# Designing a minibinder for a YbaB/EbfC protein

The target is a bacterial YbaB/EbfC family DNA-binding protein.

Target sequence: MLNPFKALGDINQMRKSAMEIQKALSGMLFTGRDGNVEVVMNGNQEVIDVRIDNVSNEPAKRALTNVIKQSQQAAAGKLAEISKGMGM

Starting binder: SRLERQARRLIRIVKRLRRELRRKWRRIRREFPRDSPEYIGFRAQYLVILDRFNGAIAALEEVIRNGGRIDVGSEASIRFRRARRRLNQ

This is the structural model for those sequences.
């Protein structure tokens, strides 16, 4: 018989494991380039730098960061709606 | 490469943890009524954690596919080794 404290402990252990993996991913950098534009992201989909003609462009970095964040929040909300309807 | 090998090892560990998560969730869903606060709360957490494991696997598979386009200083190798050891005990 599984009580609420055991269930919480199990879930918290898995959350901590997910956080350790995310820390490892944040140390990876991925660079995409097209022409004079370079975009650097880490393994957690965070924008680290946007460069145009080898010069960092902070407005471009902020715009990409914002839209990626908005997209992630919208997807999480939709998943929660679907999951509620499925009883999973 | 050394980073590629660490990524492959970490993928195996994350897949094992995903199986463990699914097993824990199956037990939880049997023990709590579907309309209970416990079921609803634990299910939401399960889905978030599941998505993070799936995303991590996808990111690590990209490391393997891209080989040479990742900035891979010694810090990344250290972080992967620490994560692997911590998750394996």
């Amino acid at each position: 018989m599984l009580n609420p404290f055991k269930a919480l402990g199990d879930i918290n252990q898995m959350r901590k494991s997910a956080m350790e993996i995310q820390k490892a991913l944040s140390g990876m950098l991925f660079t995409g380039r097209d022409g004079n534009v370079e975009v650097v992201m880490n393994g957690n989909q965070e924008v680290i730098d946007v460069r145009i003609d080898n010069v960092s462009n902070e407005p471009a970095k902020r715009a990409l960061t914002n839209v990626i964040k908005q997209s992630q929040q919208a997807a999480a909300g939709k998943l929660a709606e679907i999951s509620k309807g499925m009883g999973m | 490469s050394r980073l590629e090998r660490q990524a492959r090892r970490l993928i195996r560990i994350v897949k094992r943890l995903r199986r463990e998560l699914r097993r824990k969730w199956r037990r939880i869903r049997r023990e709590f009524p579907r309309d209970s606060p416990e079921y609803i709360g634990f299910r939401a957490q399960y889905l978030v954690i599941l998505d993070r494991f799936n995303g991590a696997i996808a990111a690590l598979e990209e490391v393997i596919r891209n080989g040479g386009r990742i900035d891979v200083g010694s810090e990344a190798s250290i972080r992967f080794r620490r994560a692997r050891r911590r998750l394996n005990q």

Every structure and binding outcome here is a computed prediction, and nothing has been measured.

## Along the target's first helices

Q: Is the mutant with I28V, R43M and I49T better, worse or tied with the starting design?

A: Far worse, by prediction. In the starting binder, Ile28 rests on target Leu2, Ala7 and Ile11, while Ile49 meets target Met14 and Arg15. Binder Arg43 hydrogen-bonds to the backbone of target Ser83 and Met88. Shortening both isoleucines and losing those bonds could loosen the fit, but the mutant has no reliable pose to show which edit matters.

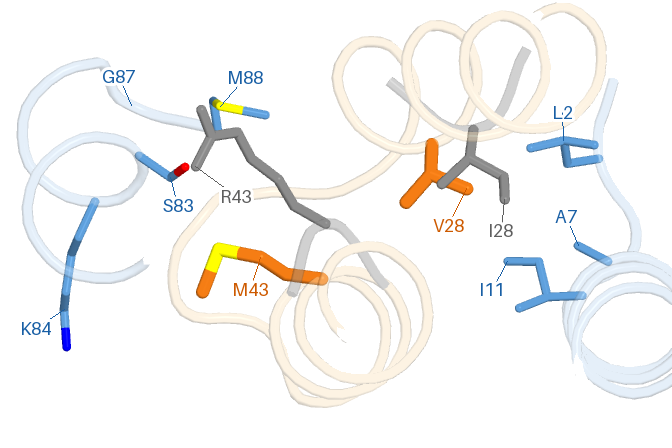
R43M and I28V near target Leu2, Ala7, Ile11, Ser83 and Met88, with old side chains gray, new ones orange and target residues blue. Only one of the repeated predictions is pictured each time, with dashes for its possible hydrogen bonds; the description keeps to bonds found in a majority of the models.

Q: After E31A and F80L, how well does the binder bind?

A: It is predicted to bind about as well as before, so the starting design stays. Binder Ala31 touches target Leu2 as the glutamate did. Binder Leu80 keeps the phenylalanine's contact with target Ala24 and trades Met28 for Ile21, plausibly an even exchange of hydrophobic partners.

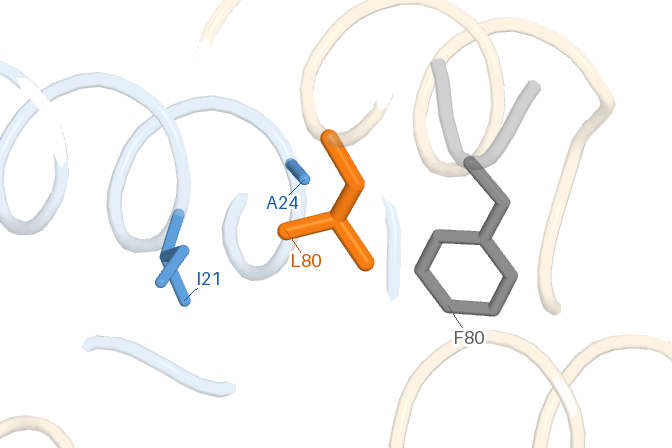
F80L beside target Ile21 and Ala24, with the old binder overlaid on the new pose.

Q: Are W25V and L87W together an improvement or a regression?

A: A large predicted regression, with no dependable placement on the target. Binder Trp25 only grazed target Met88, while Leu87 sat against target Ser17 and Ile21. A tryptophan may be too bulky there, or losing Trp25 may unsettle the binder's own fold.

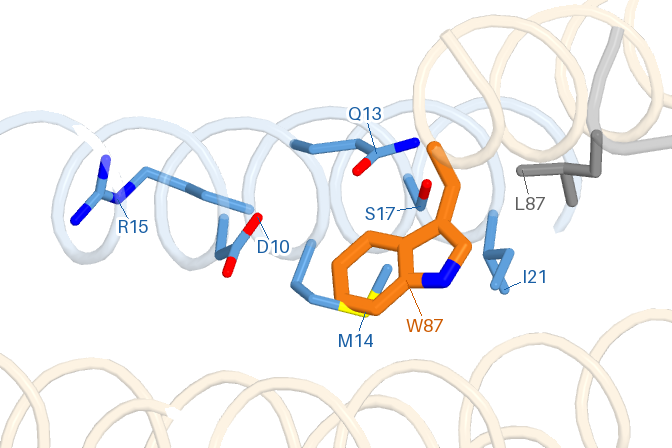
L87W near target Met14, Ser17 and Ile21, with the mutant overlaid on the earlier pose.

Q: What happens to affinity with F32Y, L47F and L60R?

A: Predicted affinity falls sharply, and the pose becomes uncertain. Binder Phe32 covered target Pro4 and Ala7, Leu47 brushed target Ser83, and Leu60 met target Leu25. Putting a charge against that leucine looks costly, though the added hydroxyl at 32 or ring at 47 could contribute.

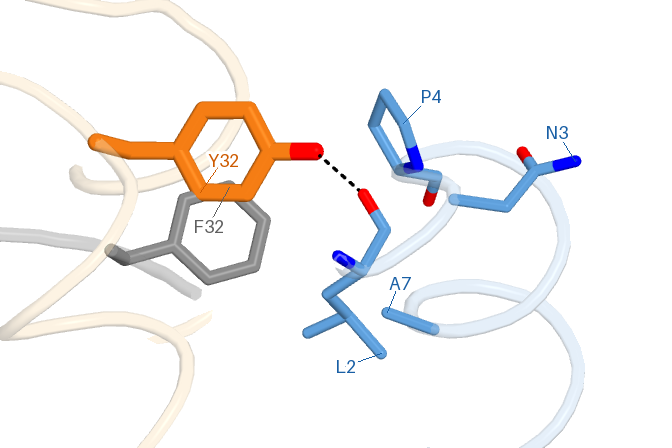
F32Y beside target Leu2, Asn3, Pro4 and Ala7.

## Around the target's Gly43 loop

Q: Do Q6E and A59Y compromise binding?

A: No, they greatly strengthen predicted binding, and both carry forward into the best design so far. Binder Ala59 touched target Leu25, whereas Tyr59 lies against target Gly43 and Gln45 and hydrogen-bonds to the Gly43 backbone. Glycine has no side chain, which can let a ring approach closely. Binder Glu6 meets target Met28, where the glutamine had no lasting partner.

The whole pose also shifts. Binder Leu3, Leu10 and Leu17 pick up target Phe30, Leu25 and Ser17, respectively, while binder Arg86 loses its salt bridge to target Glu20. This mutant alone cannot divide the credit between the edits.

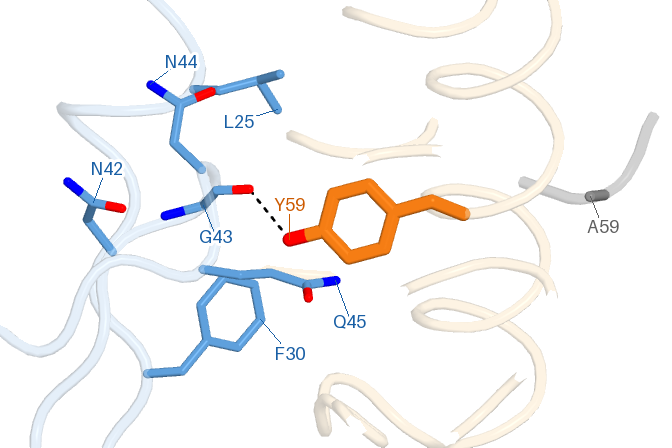
A59Y near target Leu25, Gly43 and Gln45, with the old binder overlaid on the new pose.

Q: True or false: Y59L costs the binder some binding?

A: True, and the predicted loss is large. Binder Leu59 only skims target Leu25 and Gly43, giving up the tyrosine's hydrogen bond and its packing on target Gln45. Binder Ile70 also leaves that glutamine. This single edit suggests that a hydrophobic side chain is insufficient here without tyrosine's reach into the loop.

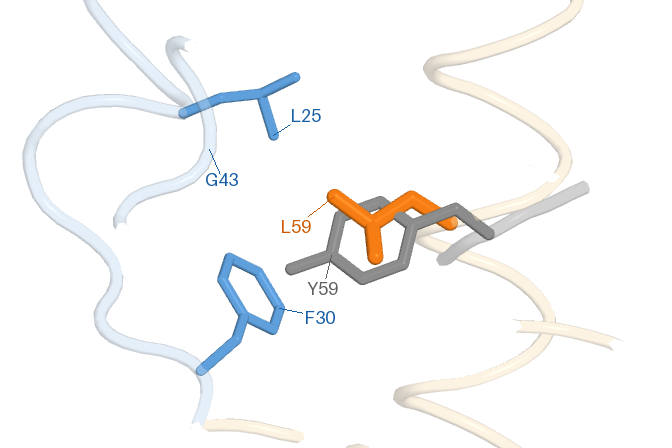
Y59L near target Leu25, Phe30 and Gly43, with the old binder overlaid on the new pose.

Q: Better, worse or a tie for F42M with R81P?

A: Much worse in the prediction. Binder Met42 keeps the phenylalanine's partners, target Ala7 and Leu8. Binder Pro81 loses the arginine's hydrogen bonds to target Gln45 and Ser71, along with its packing on Gln45, Ile68 and Gln72, and the pose moves. Proline may distort the binder's third helix, though it is not tested alone.

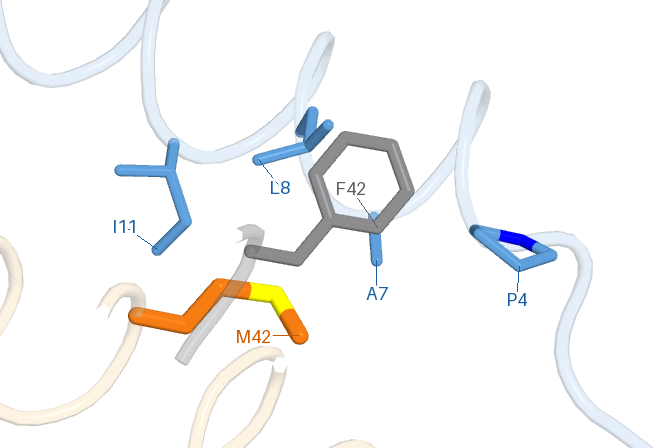
F42M among target Pro4, Ala7, Leu8 and Ile11.

## Toward the ends of the target's helices

Q: How well does the binder hold on after R85N?

A: About as well as before, by prediction, and the edit is not kept. Binder Arg85 only brushed target Gln72, and Asn85 has no regular partner, so there was probably little to lose.

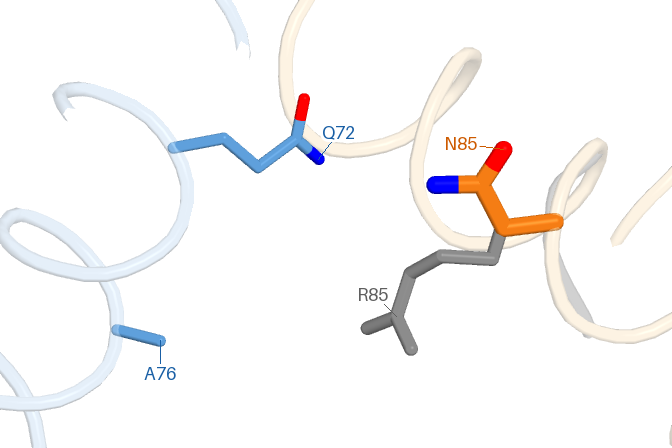
R85N near target Gln72 and Ala76.

Q: Is E31W with R86W a step forward or back from the best design so far?

A: A predicted step back. Binder Trp31 covers target Met1 and Leu2 but gives up the glutamate's hydrogen bond to the Leu2 backbone. Binder position 86 has no stable contact either way. Elsewhere, binder Phe32 leaves target Pro4, and binder Glu20 and Phe53 leave target Met14, so the extra bulk may disturb more packing than it adds.

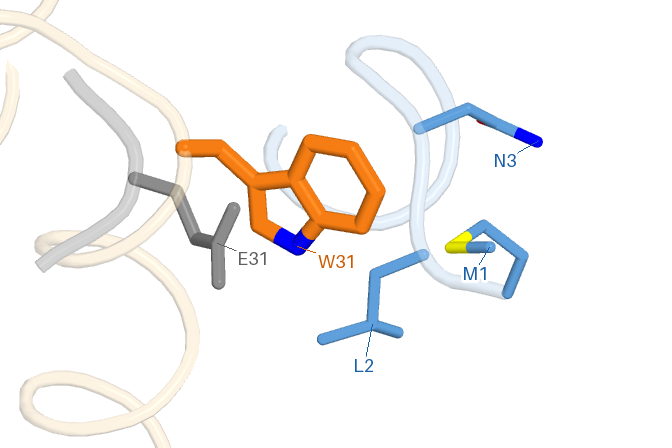
E31W beside target Met1, Leu2 and Asn3.

Q: What do E6Q, P37E and N54S do to affinity?

A: Computed affinity holds steady, and none is kept. Binder Gln6 touches target Met28 as Glu6 did, while positions 37 and 54 stay out of the interface. Since restoring Gln6 appears harmless, Tyr59 probably supplied most of the earlier gain.

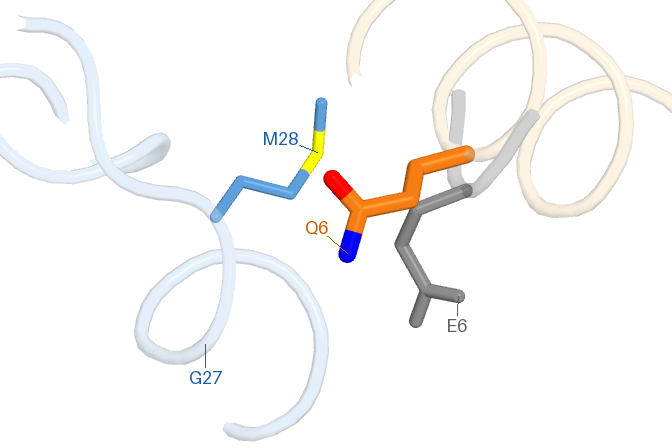
E6Q beside target Gly27 and Met28.

## The target's strands and neighboring loop

Q: Is binding compromised by I70A, R82E and L87K?

A: Yes, severely in the prediction, which finds no trustworthy pose. Binder Ile70 spanned target Phe30 and Gln45, and Arg82 lay on target Ala76. Binder Leu87 covered target Ala18 and Met19, with a backbone hydrogen bond to Arg15. The edits shrink one contact, reverse a charge and put lysine on a hydrophobic patch, any of which could hurt.

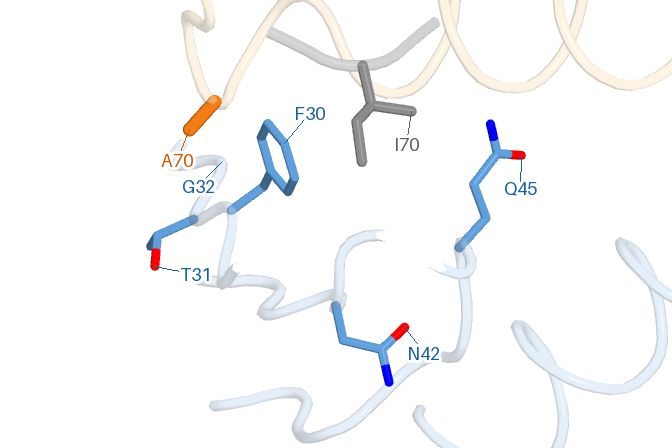
I70A near target Phe30, Asn42 and Gln45, with the mutant overlaid on the earlier pose.

Q: True or false: Y59H, I78Q and F80H together weaken binding?

A: True, modelled binding drops steeply and the binder cannot be placed reliably. Binder Tyr59 held target Gly43 and Gln45, Phe80 lay against target Leu25, Asn44 and Gln45, and Ile78 grazed target Ala75. Histidine's shorter reach at 59 would fit the Y59L result, but the other edits may share responsibility.

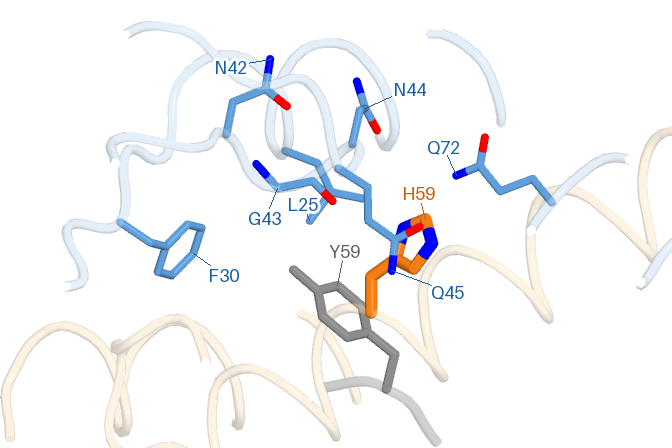
Y59H near target Phe30, Gly43, Asn44 and Gln45.

## Charged and polar surfaces

Q: Does R27D rate as better, worse or a tie?

A: A predicted tie, so Arg27 stays. This binder arginine forms a salt bridge with target Asp10 but also sits near the positive target Lys6. Aspartate engages neither, so the lost attraction and the relieved repulsion may cancel.

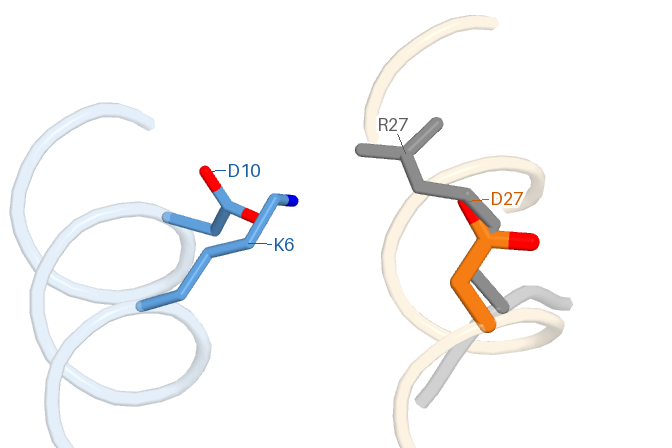
R27D near target Lys6 and Asp10.

Q: After F80Q, how well does the binder bind?

A: Better than before, by prediction, and the edit joins the best design so far. Binder Gln80 replaces the ring's packing on target Leu25, Asn44 and Gln45 with a hydrogen bond to the Gly43 backbone. Binder Tyr59 loses its own bond to that backbone, and Leu60 gains target Met28. A flexible amide may suit this polar loop better than phenylalanine does, although the surrounding adjustments could also help.

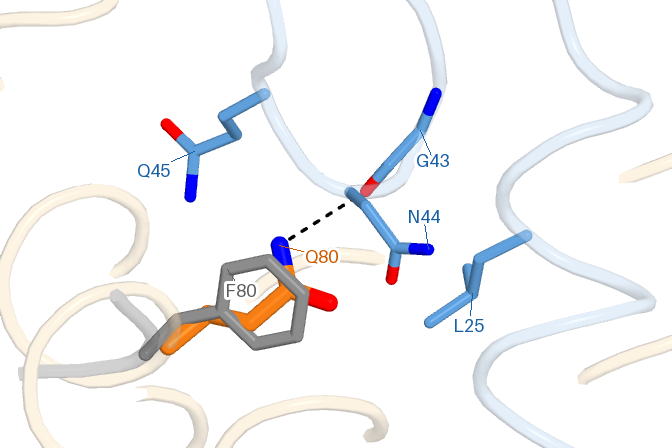
F80Q beside target Leu25, Gly43, Asn44 and Gln45.

Q: Is E20R an improvement or a regression?

A: Neither. It is predicted to perform on par and is left behind. Neither side chain at binder position 20 holds a consistent target contact in this comparison, which probably explains why reversing the charge matters so little.

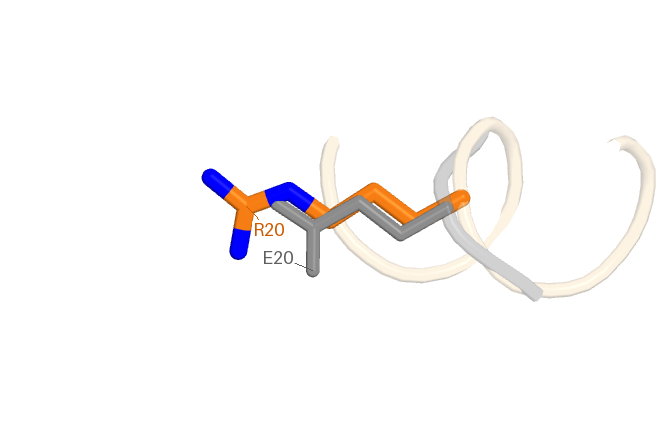
E20R, with no target residue close enough to draw.

## Across the target's helices and loop

Q: What happens to affinity when R52Y, G68L and R81Q are introduced?

A: Predicted affinity rises, and all three carry forward. Binder Arg52 hydrogen-bonded to target Gln22 and Asn44. Tyr52 instead lies across target Ala18, Ile21 and Gln22 and bonds to the Gln22 backbone, a plausible use of both its ring and its hydroxyl.

Binder Gln81 still packs against target Gln45, but leaves Gln72 and moves its hydrogen bond from Gln45 to the Asn44 backbone. Binder Leu68, like the glycine, hardly reaches target Phe30. Meanwhile, the bond to target Gly43 passes from binder Gln80 back to Tyr59. No single edit can claim the gain.

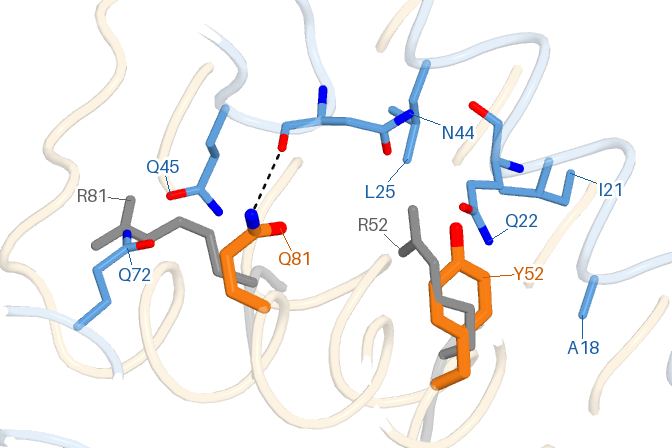
R52Y and R81Q near target Ala18, Ile21, Gln22, Asn44 and Gln45.

Q: Does L87A compromise binding?

A: Yes, predicted binding suffers badly. Binder Ala87 loses the leucine's packing on target Ala18 and Met19 and its backbone hydrogen bond to Arg15. The pose shifts, separating binder Leu10 from target Leu25 and breaking binder Tyr59's bond to target Gly43. Leu87 appears to be a hydrophobic anchor that keeps distant contacts aligned.

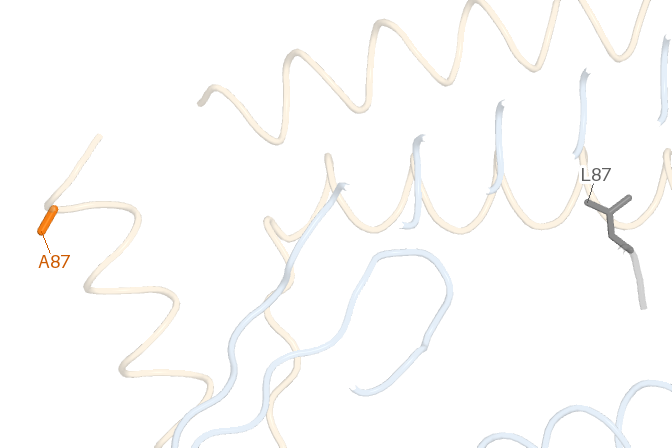
L87A, with the old binder overlaid on the new pose and no target residue close enough to draw.

Q: True or false: F32S with V72A gives up some binding?

A: True, computed binding is weaker. Binder Phe32 covered target Leu2, Pro4 and Ala7, whereas serine just brushes Leu2. Binder Ala72 retains a backbone hydrogen bond to target Gln72 but loses valine's contacts with target Met41 and Ile68. Both edits remove hydrophobic packing, and either could explain the decline.

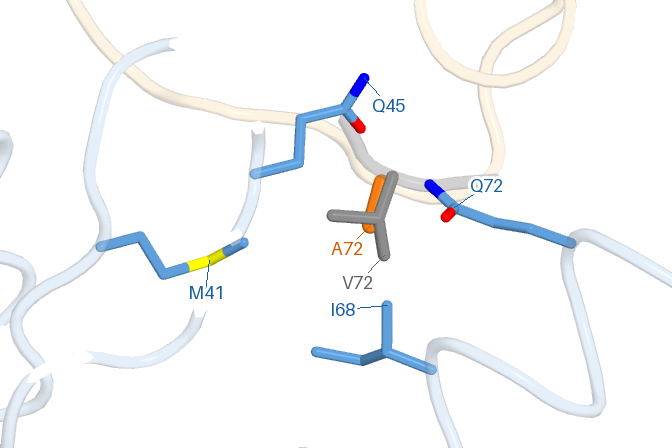
V72A near target Met41, Gln45, Ile68 and Gln72.

Q: Is the mutant with L21K, Q81F and L87T better, worse or tied?

A: Far worse by prediction, with no convincing bound arrangement. Binder Leu21 rested on target Met14, an unpromising partner for a charge. Binder Phe81 has no amide to bond with the backbone of target Asn44, and Thr87 offers less hydrophobic surface to target Ala18 and Met19. That last change echoes L87A, though all three may contribute.

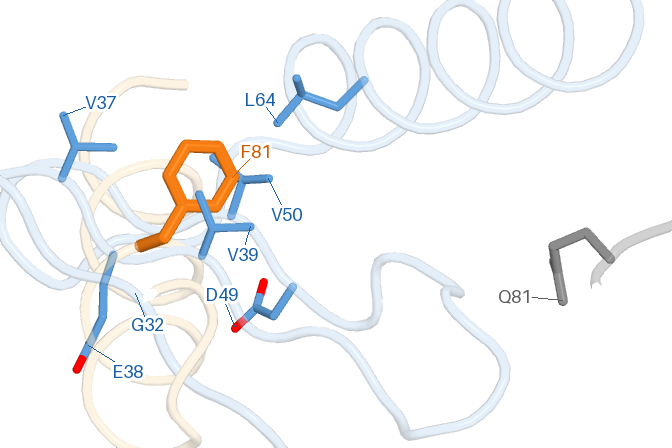
Q81F near target Val37, Val39, Val50 and Leu64, with the mutant overlaid on the earlier pose.

## The whole interface

The overall best design carries Q6E, R52Y, A59Y, G68L, F80Q and R81Q. It is predicted to bind far better than the start, with a confidently modelled interface.

Final binder: SRLEREARRLIRIVKRLRRELRRKWRRIRREFPRDSPEYIGFRAQYLVILDYFNGAIAYLEEVIRNGLRIDVGSEASIRQQRARRRLNQ

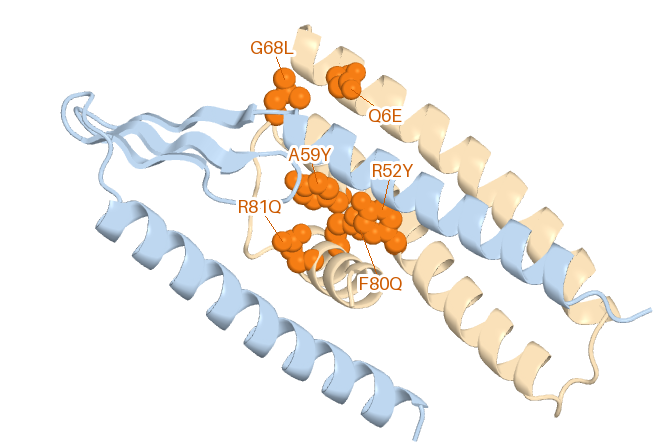
The final complex, with the target pale blue, the binder pale orange and side chains that differ from the start as orange spheres.

The predictions favor a long hydrophobic surface along the target's first helices. Binder Leu10, Val14, Leu17, Leu21, Ile28, Phe32, Phe42, Ile49 and Phe53 follow the target from Leu2 to Leu25. Binder Leu3, Val63, Ile70 and Val72 extend that cover to target Phe30, Met41 and Ile68. Single edits give the clearest support to two binder anchors: tyrosine at 59, reaching target Gly43 and Gln45, and leucine at 87, covering target Ala18 and Met19.

Near the target's loop, the predictions favor glutamine at binder position 80, even though its direct bond is absent from the final model. Binder Tyr52 and Gln81, favored as a group with Leu68, both combine packing with hydrogen bonds to the target's backbone. Charge changes at binder positions 20, 27 and 85 make little predicted difference.

The clearest thing to avoid is shortening either anchor. Combined edits also argue, less decisively, against trimming other hydrophobic contacts, putting charges at binder positions 21, 60 or 87, and placing proline in the binder's third helix.